# Antibody Fv variants against the Bacillaceae ribonucleotide reductase stimulatory protein

The target was the ribonucleotide reductase stimulatory protein from Bacillaceae: MKILFDSRTGNVKRFTEKLPFECEQITESSCVDEPYVLLTYTTGFGDLSPRTRQFLESNHRWLVAVAASGNRIWGDRFARSADLIATMYHVPILHKFELSGTATDVAHFIQEVHSIDNTNAKLSTKVGSA

Starting Fv, with heavy (H:) and light (L:) chains each numbered sequentially: VH: EVQLVQSGAEVKKPGSSVKVSCKASGGSFSNSLISWVRQAPGQGLEWMGAIIHILGFTNYAQKFQGRVTITADESTSTAYMELSSLRSEDTAVYYCARQELEEGGEWYWGQGTLVTVSS VL: NFMLTQPHSVSESPGKTVTISCTRSSGNIDDDNYQWYQQRPGSAPTTVIYENDKRPSGVPDRFSGSIDSSSNSASLTISGLKTEDEADYYCQSFLSITLRLIFGGGTKLTVL

Here is the predicted structure of the unmutated complex.
Amino acid sequence: MKILFDSRTGNVKRFTEKLPFECEQITESSCVDEPYVLLTYTTGFGDLSPRTRQFLESNHRWLVAVAASGNRIWGDRFARSADLIATMYHVPILHKFELSGTATDVAHFIQEVHSIDNTNAKLSTKVGSA
Amino acid sequence: EVQLVQSGAEVKKPGSSVKVSCKASGGSFSNSLISWVRQAPGQGLEWMGAIIHILGFTNYAQKFQGRVTITADESTSTAYMELSSLRSEDTAVYYCARQELEEGGEWYWGQGTLVTVSS
Amino acid sequence: NFMLTQPHSVSESPGKTVTISCTRSSGNIDDDNYQWYQQRPGSAPTTVIYENDKRPSGVPDRFSGSIDSSSNSASLTISGLKTEDEADYYCQSFLSITLRLIFGGGTKLTVL
């Protein structure tokens, strides 16, 4: 599974460095044409980063799932960027984690990505039966 | 680079109060988590409490609840720790430590303030 | 809440490697991140490891950190020991919801 990420302060980047997946940071010119999971951060008061918002306007077709970093001190707005994306683009939230994440967060995220890969593999083996 | 400079050493009598200051420079104070930690002679590090000024949050270790007050003044980029009803057991070096809220990462320490409580 | 337990003291010869343990009393070591501080006599603590295994700028790469779920512990490893490494070392975790810092009891490292 391809992992794309957005990181401002390095938290999401440090999380991705712990993953066994190919991870790529998005830019203003990023264009993706294969299934991907987006890892992003949450701005203060629980909003999307401008870069994540702009990227998804052009690239949401291949978005499979989202995960987000936040800080629990924001209460009910904790990692709310994931909720916003899930609502806008109808994708599952794989995980919400604090700052750069713990080893438990990493293990959980890896398991969620493998679950998606297994589902995609099953779908690809059903070609021509409908 | 963030630097924390604390007020100078103090000698206090039992039953009095002390107020230690911790001035931050080289960074935004409003995005700071300031924690207070003390160390009695020959002993380990002991958490006292913390403040996040921008969110109006304080929390204190149960041992110090009712005796410690932690405040902050954004206009001077200074946090304060006040400890009341001093006893000889409160003789320690008092440290402030800072973490940036959104960045997290490492904690930066002040130089320490020796408070001596003796009659 | 949990406690972090460190050996009271460790010693090793210059040029050798030492590992200082930090064992978590309850819950899973994997559920939090751990910092390590060096403190020389009369000085404030300074960070040598944060977020389990990250070194601040200026800390030599002979300092490394790790966590191990089977022993429920964090570890600081110092290779190529130098006499200047003789200090007290503290592990620490941060509970963001309560703003609490939890410290280990400290380990005195002697370089003989």
């Amino acid at each position: 599974m391809k992992i794309l990420f957005d990181s401002r302060t390095g938290n999401v980047k440090r999380f991705t460095e712990k993953l066994p997946f190919e991870c790529e940071q998005i830019t203003e010119s990023s264009c993706v044409d294969e299934p991907y999971v987006l890892l992003t951060y949450t701005t203060g008061f629980g909003d999307l980063s401008p870069r994540t918002r702009q990227f998804l306007e052009s690239n949401h077709r291949w978005l499979v799932a989202v995960a987000a970093s936040g800080n629990r001190i924001w209460g009910d707005r904790f990692a709310r960027s994931a909720d916003l994306i899930a609502t806008m683009y109808h994708v599952p939230i794989l995980h919400k984690f604090e700052l750069s994440g713990t080893a438990t967060d990493v293990a959980h995220f890896i398991q969620e990505v493998h679950s998606i890969d297994n589902t995609n593999a099953k779908l690809s083996t059903k070609v021509g039966s409908a | 680079e963030v630097q924390l400079v604390q007020s100078g050493a103090e000698v206090k009598k039992p039953g009095s109060s002390v107020k230690v200051s911790c001035k931050a420079s080289g960074g935004s104070f409003s995005n700071s988590l300031i924690s207070w930690v003390r160390q009695a002679p020959g002993q380990g590090l002991e958490w006292m409490g913390a403040i996040i000024h921008i969110l109006g949050f304080t929390n204190y270790a149960q041992k110090f609840q009712g005796r410690v007050t932690i405040t902050a003044d954004e206009s001077t980029s200074t946090a304060y720790m006040e400890l009341s009803s001093l006893r000889s057991e409160d003789t320690a070096v008092y440290y402030c430590a800072r973490q940036e809220l959104e960045e997290g990462g490492e904690w930066y320490w002040g130089q320490g303030t020796l408070v001596t409580v003796s009659s | 809440n949990f406690m972090l337990t460190q050996p009271h003291s460790v010693s090793e010869s210059p040029g050798k490697t030492v590992t200082i343990s930090c064992t978590r009393s309850s819950g899973n070591i994997d559920d939090d991140n751990y910092q390590w501080y060096q403190q020389r006599p009369g000085s404030a603590p300074t960070t040598v490891i944060y977020e389990n295994d990250k070194r601040p700028s200026g800390v030599p790469d002979r300092f490394s950190g790790s966590i191990d779920s089977s022993s429920n512990s964090a570890s600081l490893t110092i290779s190529g020991l130098k006499t200047e490494d003789e200090a007290d070392y503290y592990c620490q975790s941060f509970l963001s919801i309560t703003l609490r810092l939890i410290f280990g009891g400290g380990t005195k490292l002697t370089v003989l």

All structures and effects on binding were computed rather than measured, and may be mistaken.

## Step 1: L:Asn33Thr

Predicted affinity decreased sharply with L:Asn33Thr in CDR-L1, and the starting design was kept. The asparagine had hydrogen-bonded to the backbone of target Gly101 and rested against target Thr102. The variant could not be placed reliably, but the shorter, branched threonine may have been unable to reach that backbone.

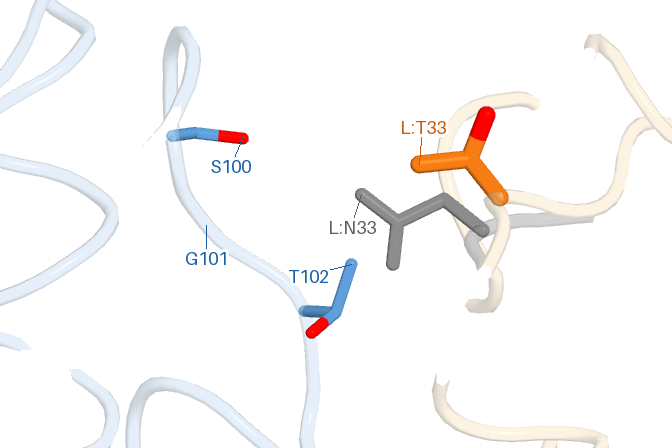
L:Asn33Thr laid onto the earlier design's pose, with the old side chain gray, the new one orange and target Ser100, Gly101 and Thr102 blue. Only one of the repeated predictions is pictured each time, with dashes for its possible hydrogen bonds; the discussion ignores those that don't recur across predictions.

## Step 2: L:Asp30Gly/L:Lys54Gln

The pair L:Asp30Gly/L:Lys54Gln ranked higher than the starting design and was carried forward. In CDR-L1, glycine gave up the aspartate's packing against target Ala103 but formed a backbone-to-backbone hydrogen bond with it, while remaining bonded to target Thr104. In CDR-L2, the lysine had made no lasting contact, whereas glutamine lay against target Arg14. A more adaptable backbone or the removal of a positive charge near the arginine could explain the gain, but neither replacement was tested alone.

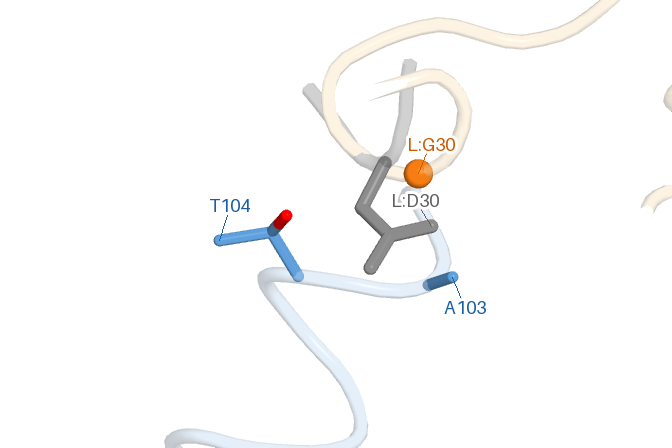
L:Asp30Gly beside target Ala103 and Thr104.

## Step 3: H:Glu106Leu

H:Glu106Leu in CDR-H3 was predicted to be harmless, but offered no gain and was not kept. Neither side chain engaged the target steadily. A hydrogen bond from the backbone of H:Glu103 to target Asn11 disappeared without evident cost.

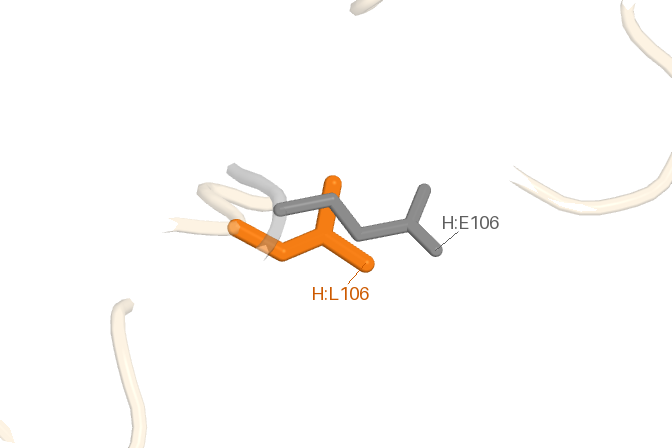
H:Glu106Leu, with no target residue close enough to be drawn.

## Step 4: L:Asp32Gly/L:Asn33His

Together, the CDR-L1 replacements L:Asp32Gly/L:Asn33His ranked far lower than the best design so far and were dropped. Position L:32 only grazed target Thr102 in either form. Histidine preserved the asparagine's contacts and added packing on target Gly101. Elsewhere, H:Ile54 met target Phe45 and H:Glu103 hydrogen-bonded to target Thr9, while the H:Glu102 backbone lost its bond to target Asn11. These mixed changes did not explain so large a fall.

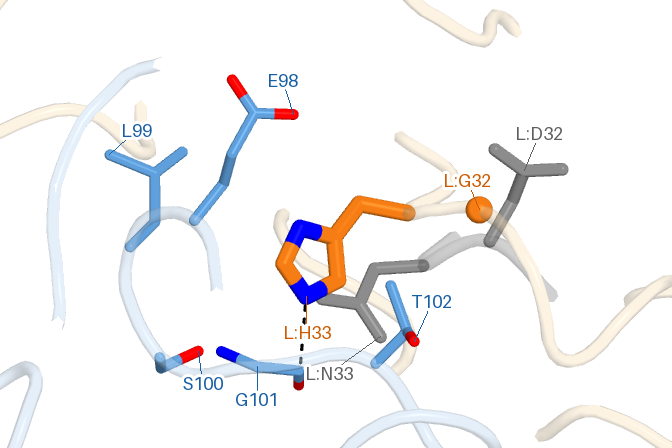
L:Asp32Gly/L:Asn33His beside the target stretch from Glu98 to Thr102.

## Step 5: L:Asp31Lys/L:Ile97Val

L:Asp31Lys/L:Ile97Val was expected to hurt binding and was set aside. In CDR-L1, the aspartate's hydrogen bond to target Thr104 gave way to glancing contacts between lysine and target Thr102 and Thr104. In CDR-L3, valine leaned on target Arg72 as isoleucine had. Because lysine cannot accept a hydrogen bond as aspartate can, it seemed the likelier cause, although the two effects were not separated.

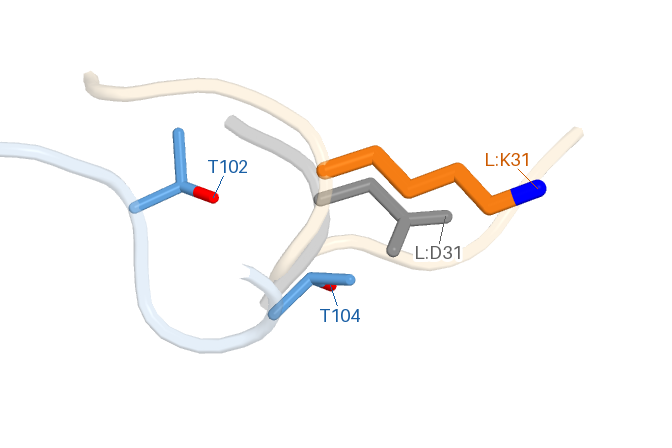
L:Asp31Lys near target Thr102 and Thr104.

## Step 6: L:Asp31Ser/L:Ser96Leu

A large decrease in predicted affinity followed L:Asp31Ser/L:Ser96Leu, and neither replacement was retained. L:Asp31 had hydrogen-bonded to target Thr104, and L:Ser96 in CDR-L3 to target Glu98. No dependable model of the new complex emerged. Leucine offers a carboxylate no polar partner, and serine is shorter than aspartate, so either or both bonds may have failed.

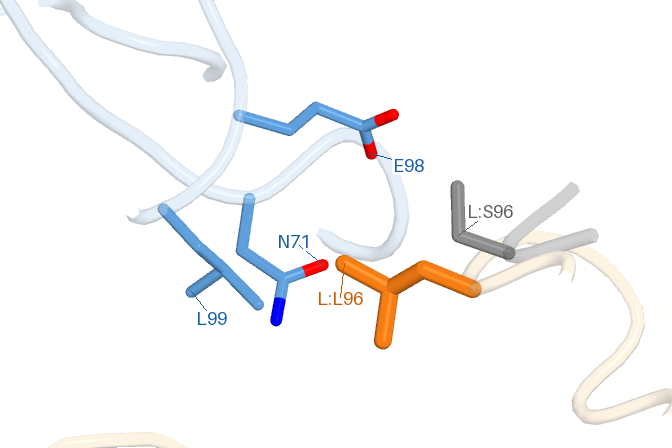
L:Ser96Leu with target Asn71, Glu98 and Leu99.

## Step 7: L:Gly30Ser/L:Asn33Asp

The CDR-L1 pair L:Gly30Ser/L:Asn33Asp was predicted to be very harmful and was discarded. The previous residues had held the target stretch from Gly101 to Thr104, whereas the variant's binding mode was uncertain. Aspartate resembles asparagine in shape but lacks its hydrogen-bond donor and adds a charge, which may not have suited the target backbone. Serine could also have restricted the loop.

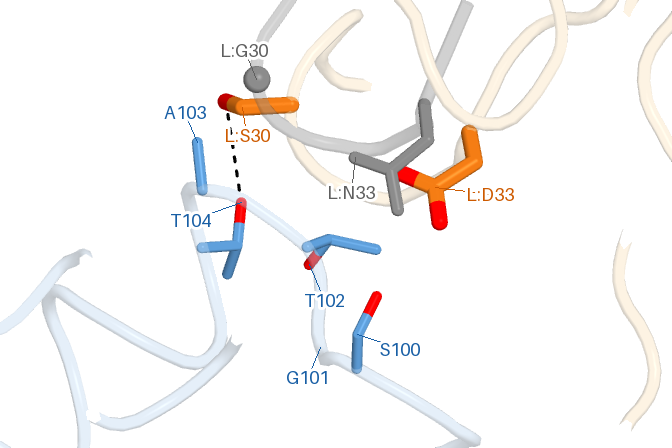
L:Gly30Ser/L:Asn33Asp along the target stretch from Ser100 to Thr104.

## Step 8: H:Leu55Tyr

With H:Leu55Tyr in CDR-H2, the ranking was essentially unchanged, and leucine stayed. Both side chains packed against target Ile73 and Trp74, suggesting that this hydrophobic patch accepted an aliphatic or an aromatic partner about equally.

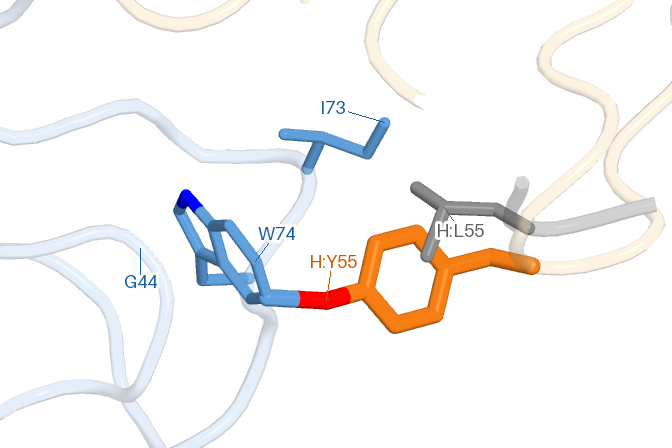
H:Leu55Tyr with target Gly44, Ile73 and Trp74.

## Step 9: H:Asn31Tyr

H:Asn31Tyr in CDR-H1 increased predicted affinity, giving a new best design so far. The asparagine had lacked a stable partner, while tyrosine reached target Trp74 and packed against it. Its larger aromatic side chain probably extended the binder's coverage of the hydrophobic patch already touched by CDR-H2.

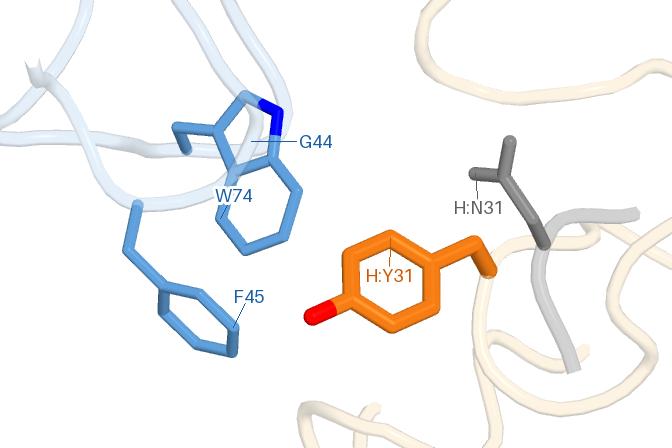
H:Asn31Tyr with target Gly44, Phe45 and Trp74.

## Step 10: L:Asn33His

On its own, L:Asn33His ranked far lower and was rejected. Histidine again kept the bond to the target Gly101 backbone and packed against target Gly101 and Thr102. H:Glu103 gained a salt bridge with target Arg8, but the H:Leu101 backbone lost its bond to target Asn71. The bulkier ring may have shifted how the Fv sat, and could have sufficed for the fall in step 4.

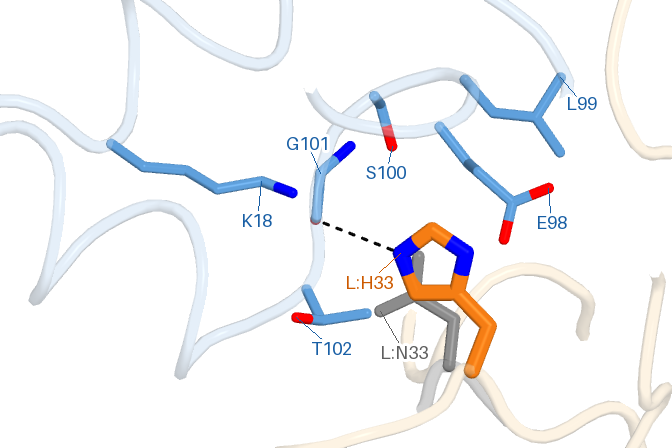
L:Asn33His with target Lys18 and Glu98 to Thr102.

## Step 11: L:Asn33Tyr/L:Glu51Leu

L:Asn33Tyr/L:Glu51Leu was expected to hurt binding severely and was not adopted. Alongside the L:Asn33 contacts, L:Glu51 in CDR-L2 had supplied a salt bridge to target Arg14 and a hydrogen bond to target Ser100. A leucine side chain can form neither, but with two replacements and no trustworthy structure, its share of the loss was unknown.

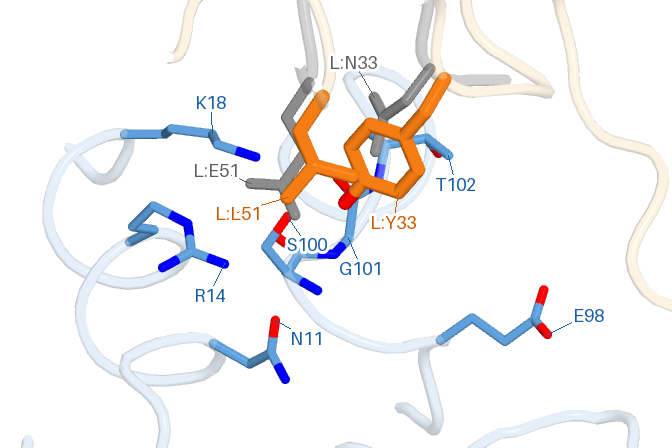
L:Asn33Tyr/L:Glu51Leu laid onto the earlier design's pose, near target residues including Arg14, Ser100, Gly101 and Thr102.

## Step 12: H:Ile54Asn

Predicted affinity decreased with H:Ile54Asn in CDR-H2, so isoleucine remained. In the best design so far it lay against target Phe45, whereas asparagine found no consistent contact. The polar amide was presumably a poor substitute for a hydrocarbon next to the aromatic ring.

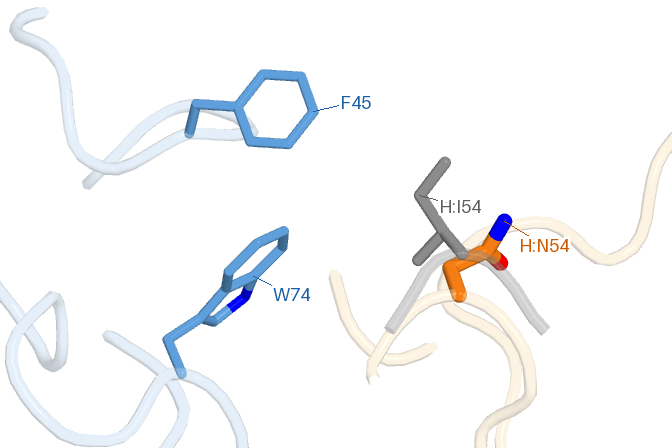
H:Ile54Asn near target Phe45 and Trp74.

## Step 13: L:Asn33Thr

Repeated on the best design so far, L:Asn33Thr again ranked far lower and was dropped. The asparagine's contacts with target Gly101 and Thr102 gave way to an unresolved binding mode. The replacements accepted since step 1 had evidently not made threonine tolerable here.

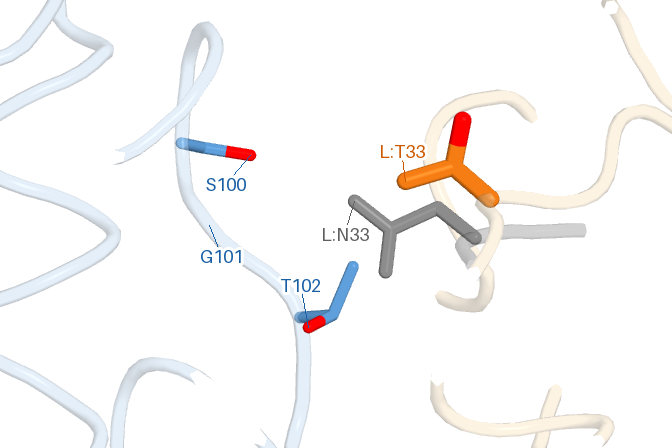
L:Asn33Thr beside target Ser100, Gly101 and Thr102.

## Step 14: H:Phe57Lys

The CDR-H2 replacement H:Phe57Lys was predicted to be helpful and was carried forward. Neither phenylalanine nor lysine touched the target persistently, although the H:Glu102 backbone gained a hydrogen bond to target Thr9. The benefit may have been indirect, as contacts at H:57 itself did not account for it.

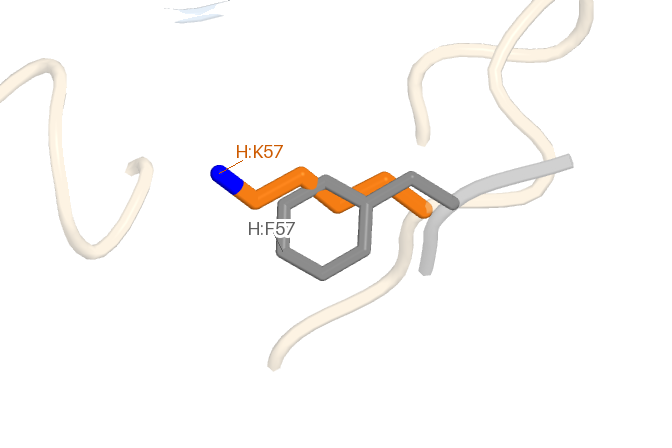
H:Phe57Lys, with no target residue near enough to be shown.

## Step 15: L:Asn33Tyr

L:Asn33Tyr alone greatly decreased predicted affinity, and asparagine was retained. As in step 11, the Fv could not be positioned with confidence, even though L:Glu51 was now intact. The large ring probably did not fit where asparagine had met target Gly101 and Thr102.

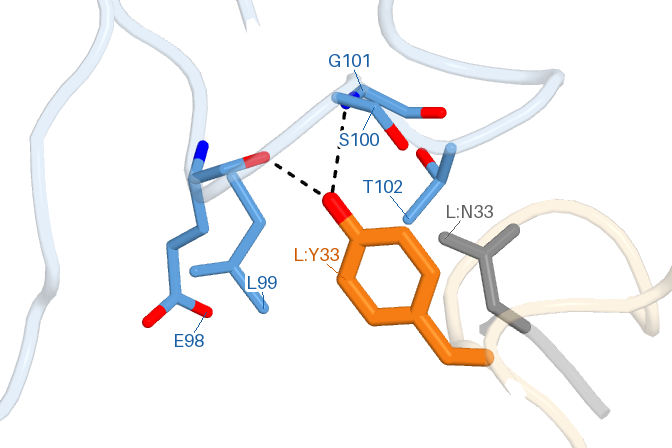
L:Asn33Tyr beside the target stretch from Glu98 to Thr102.

## Step 16: L:Ser96Thr

L:Ser96Thr in CDR-L3 ranked about level with the best design so far and was not taken up. Threonine maintained the hydrogen bond to target Glu98 and added packing against target Arg72, Ile73 and Glu98. H:Lys57 also came against target Ile73, while the H:Glu102 backbone lost its bond to target Thr9. The shared hydroxyl likely explained the tolerance, and the extra packing brought no net gain.

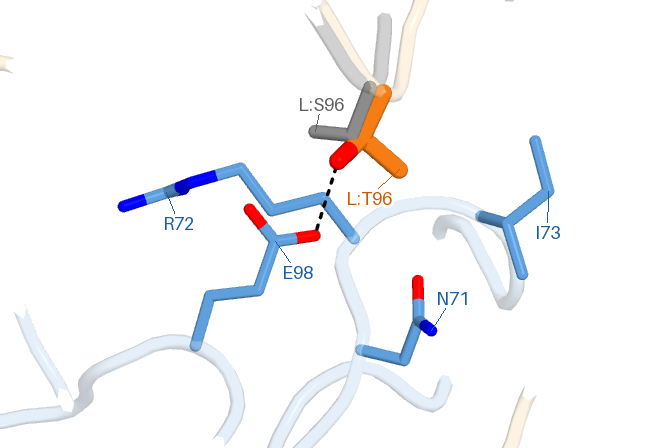
L:Ser96Thr with target Asn71, Arg72, Ile73 and Glu98.

## Step 17: H:Glu102Ser

In CDR-H3, H:Glu102Ser was predicted to be harmful, and glutamate was kept. Serine preserved the hydrogen bonds from its backbone to target Thr9 and Asn11, but lost the salt bridge with target Arg8 and the bond to the target Gly44 backbone. The glutamate's charge and reach therefore appeared to matter.

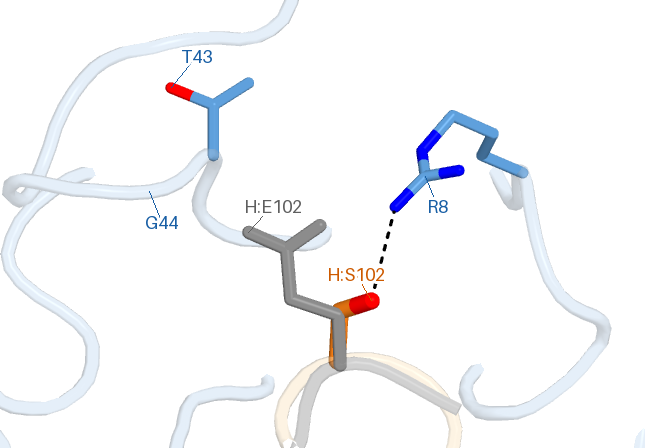
H:Glu102Ser with target Arg8, Thr43 and Gly44.

## The design carrying H:Asn31Tyr/H:Phe57Lys/L:Asp30Gly/L:Lys54Gln

The best design overall combined the replacements from steps 2, 9 and 14. It ranked far higher than the start and had a confidently predicted interface.

Its sequence was: VH: EVQLVQSGAEVKKPGSSVKVSCKASGGSFSYSLISWVRQAPGQGLEWMGAIIHILGKTNYAQKFQGRVTITADESTSTAYMELSSLRSEDTAVYYCARQELEEGGEWYWGQGTLVTVSS VL: NFMLTQPHSVSESPGKTVTISCTRSSGNIGDDNYQWYQQRPGSAPTTVIYENDQRPSGVPDRFSGSIDSSSNSASLTISGLKTEDEADYYCQSFLSITLRLIFGGGTKLTVL

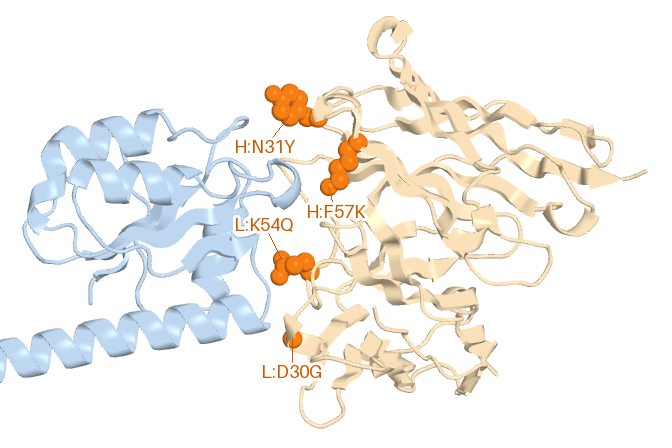
The whole final complex, with the target pale blue, the binder pale orange and the side chains that differ from the start as orange spheres.

Along the target stretch from Glu98 to Thr104, the predictions favored compact hydrogen-bonding partners. The clearest was L:Asn33 against the target Gly101 backbone. L:Asp31 bonded to target Thr104, and a small hydroxyl residue at L:96, serine or threonine, suited target Glu98. L:Glu51 linked target Ser100 and Arg14, while L:Gly30 and L:Gln54 were favored as a pair. Of these positions, only L:33 and L:96 were varied alone.

At target Phe45, Ile73 and Trp74, the predictions favored hydrophobic cover: tyrosine at H:31, isoleucine at H:54 and leucine or tyrosine at H:55, supported by the unvaried H:Ile52 and H:Leu101. Target Arg8 was better served by the long acidic side chain of H:Glu102 than by serine, and lysine was preferred to phenylalanine at H:57 for unclear reasons.

The predictions argued most strongly against replacing L:Asn33, whether with branched threonine or with the rings of histidine and tyrosine. They also disfavored a polar amide at H:54 and every pair that removed L:Asp31 or L:Glu51.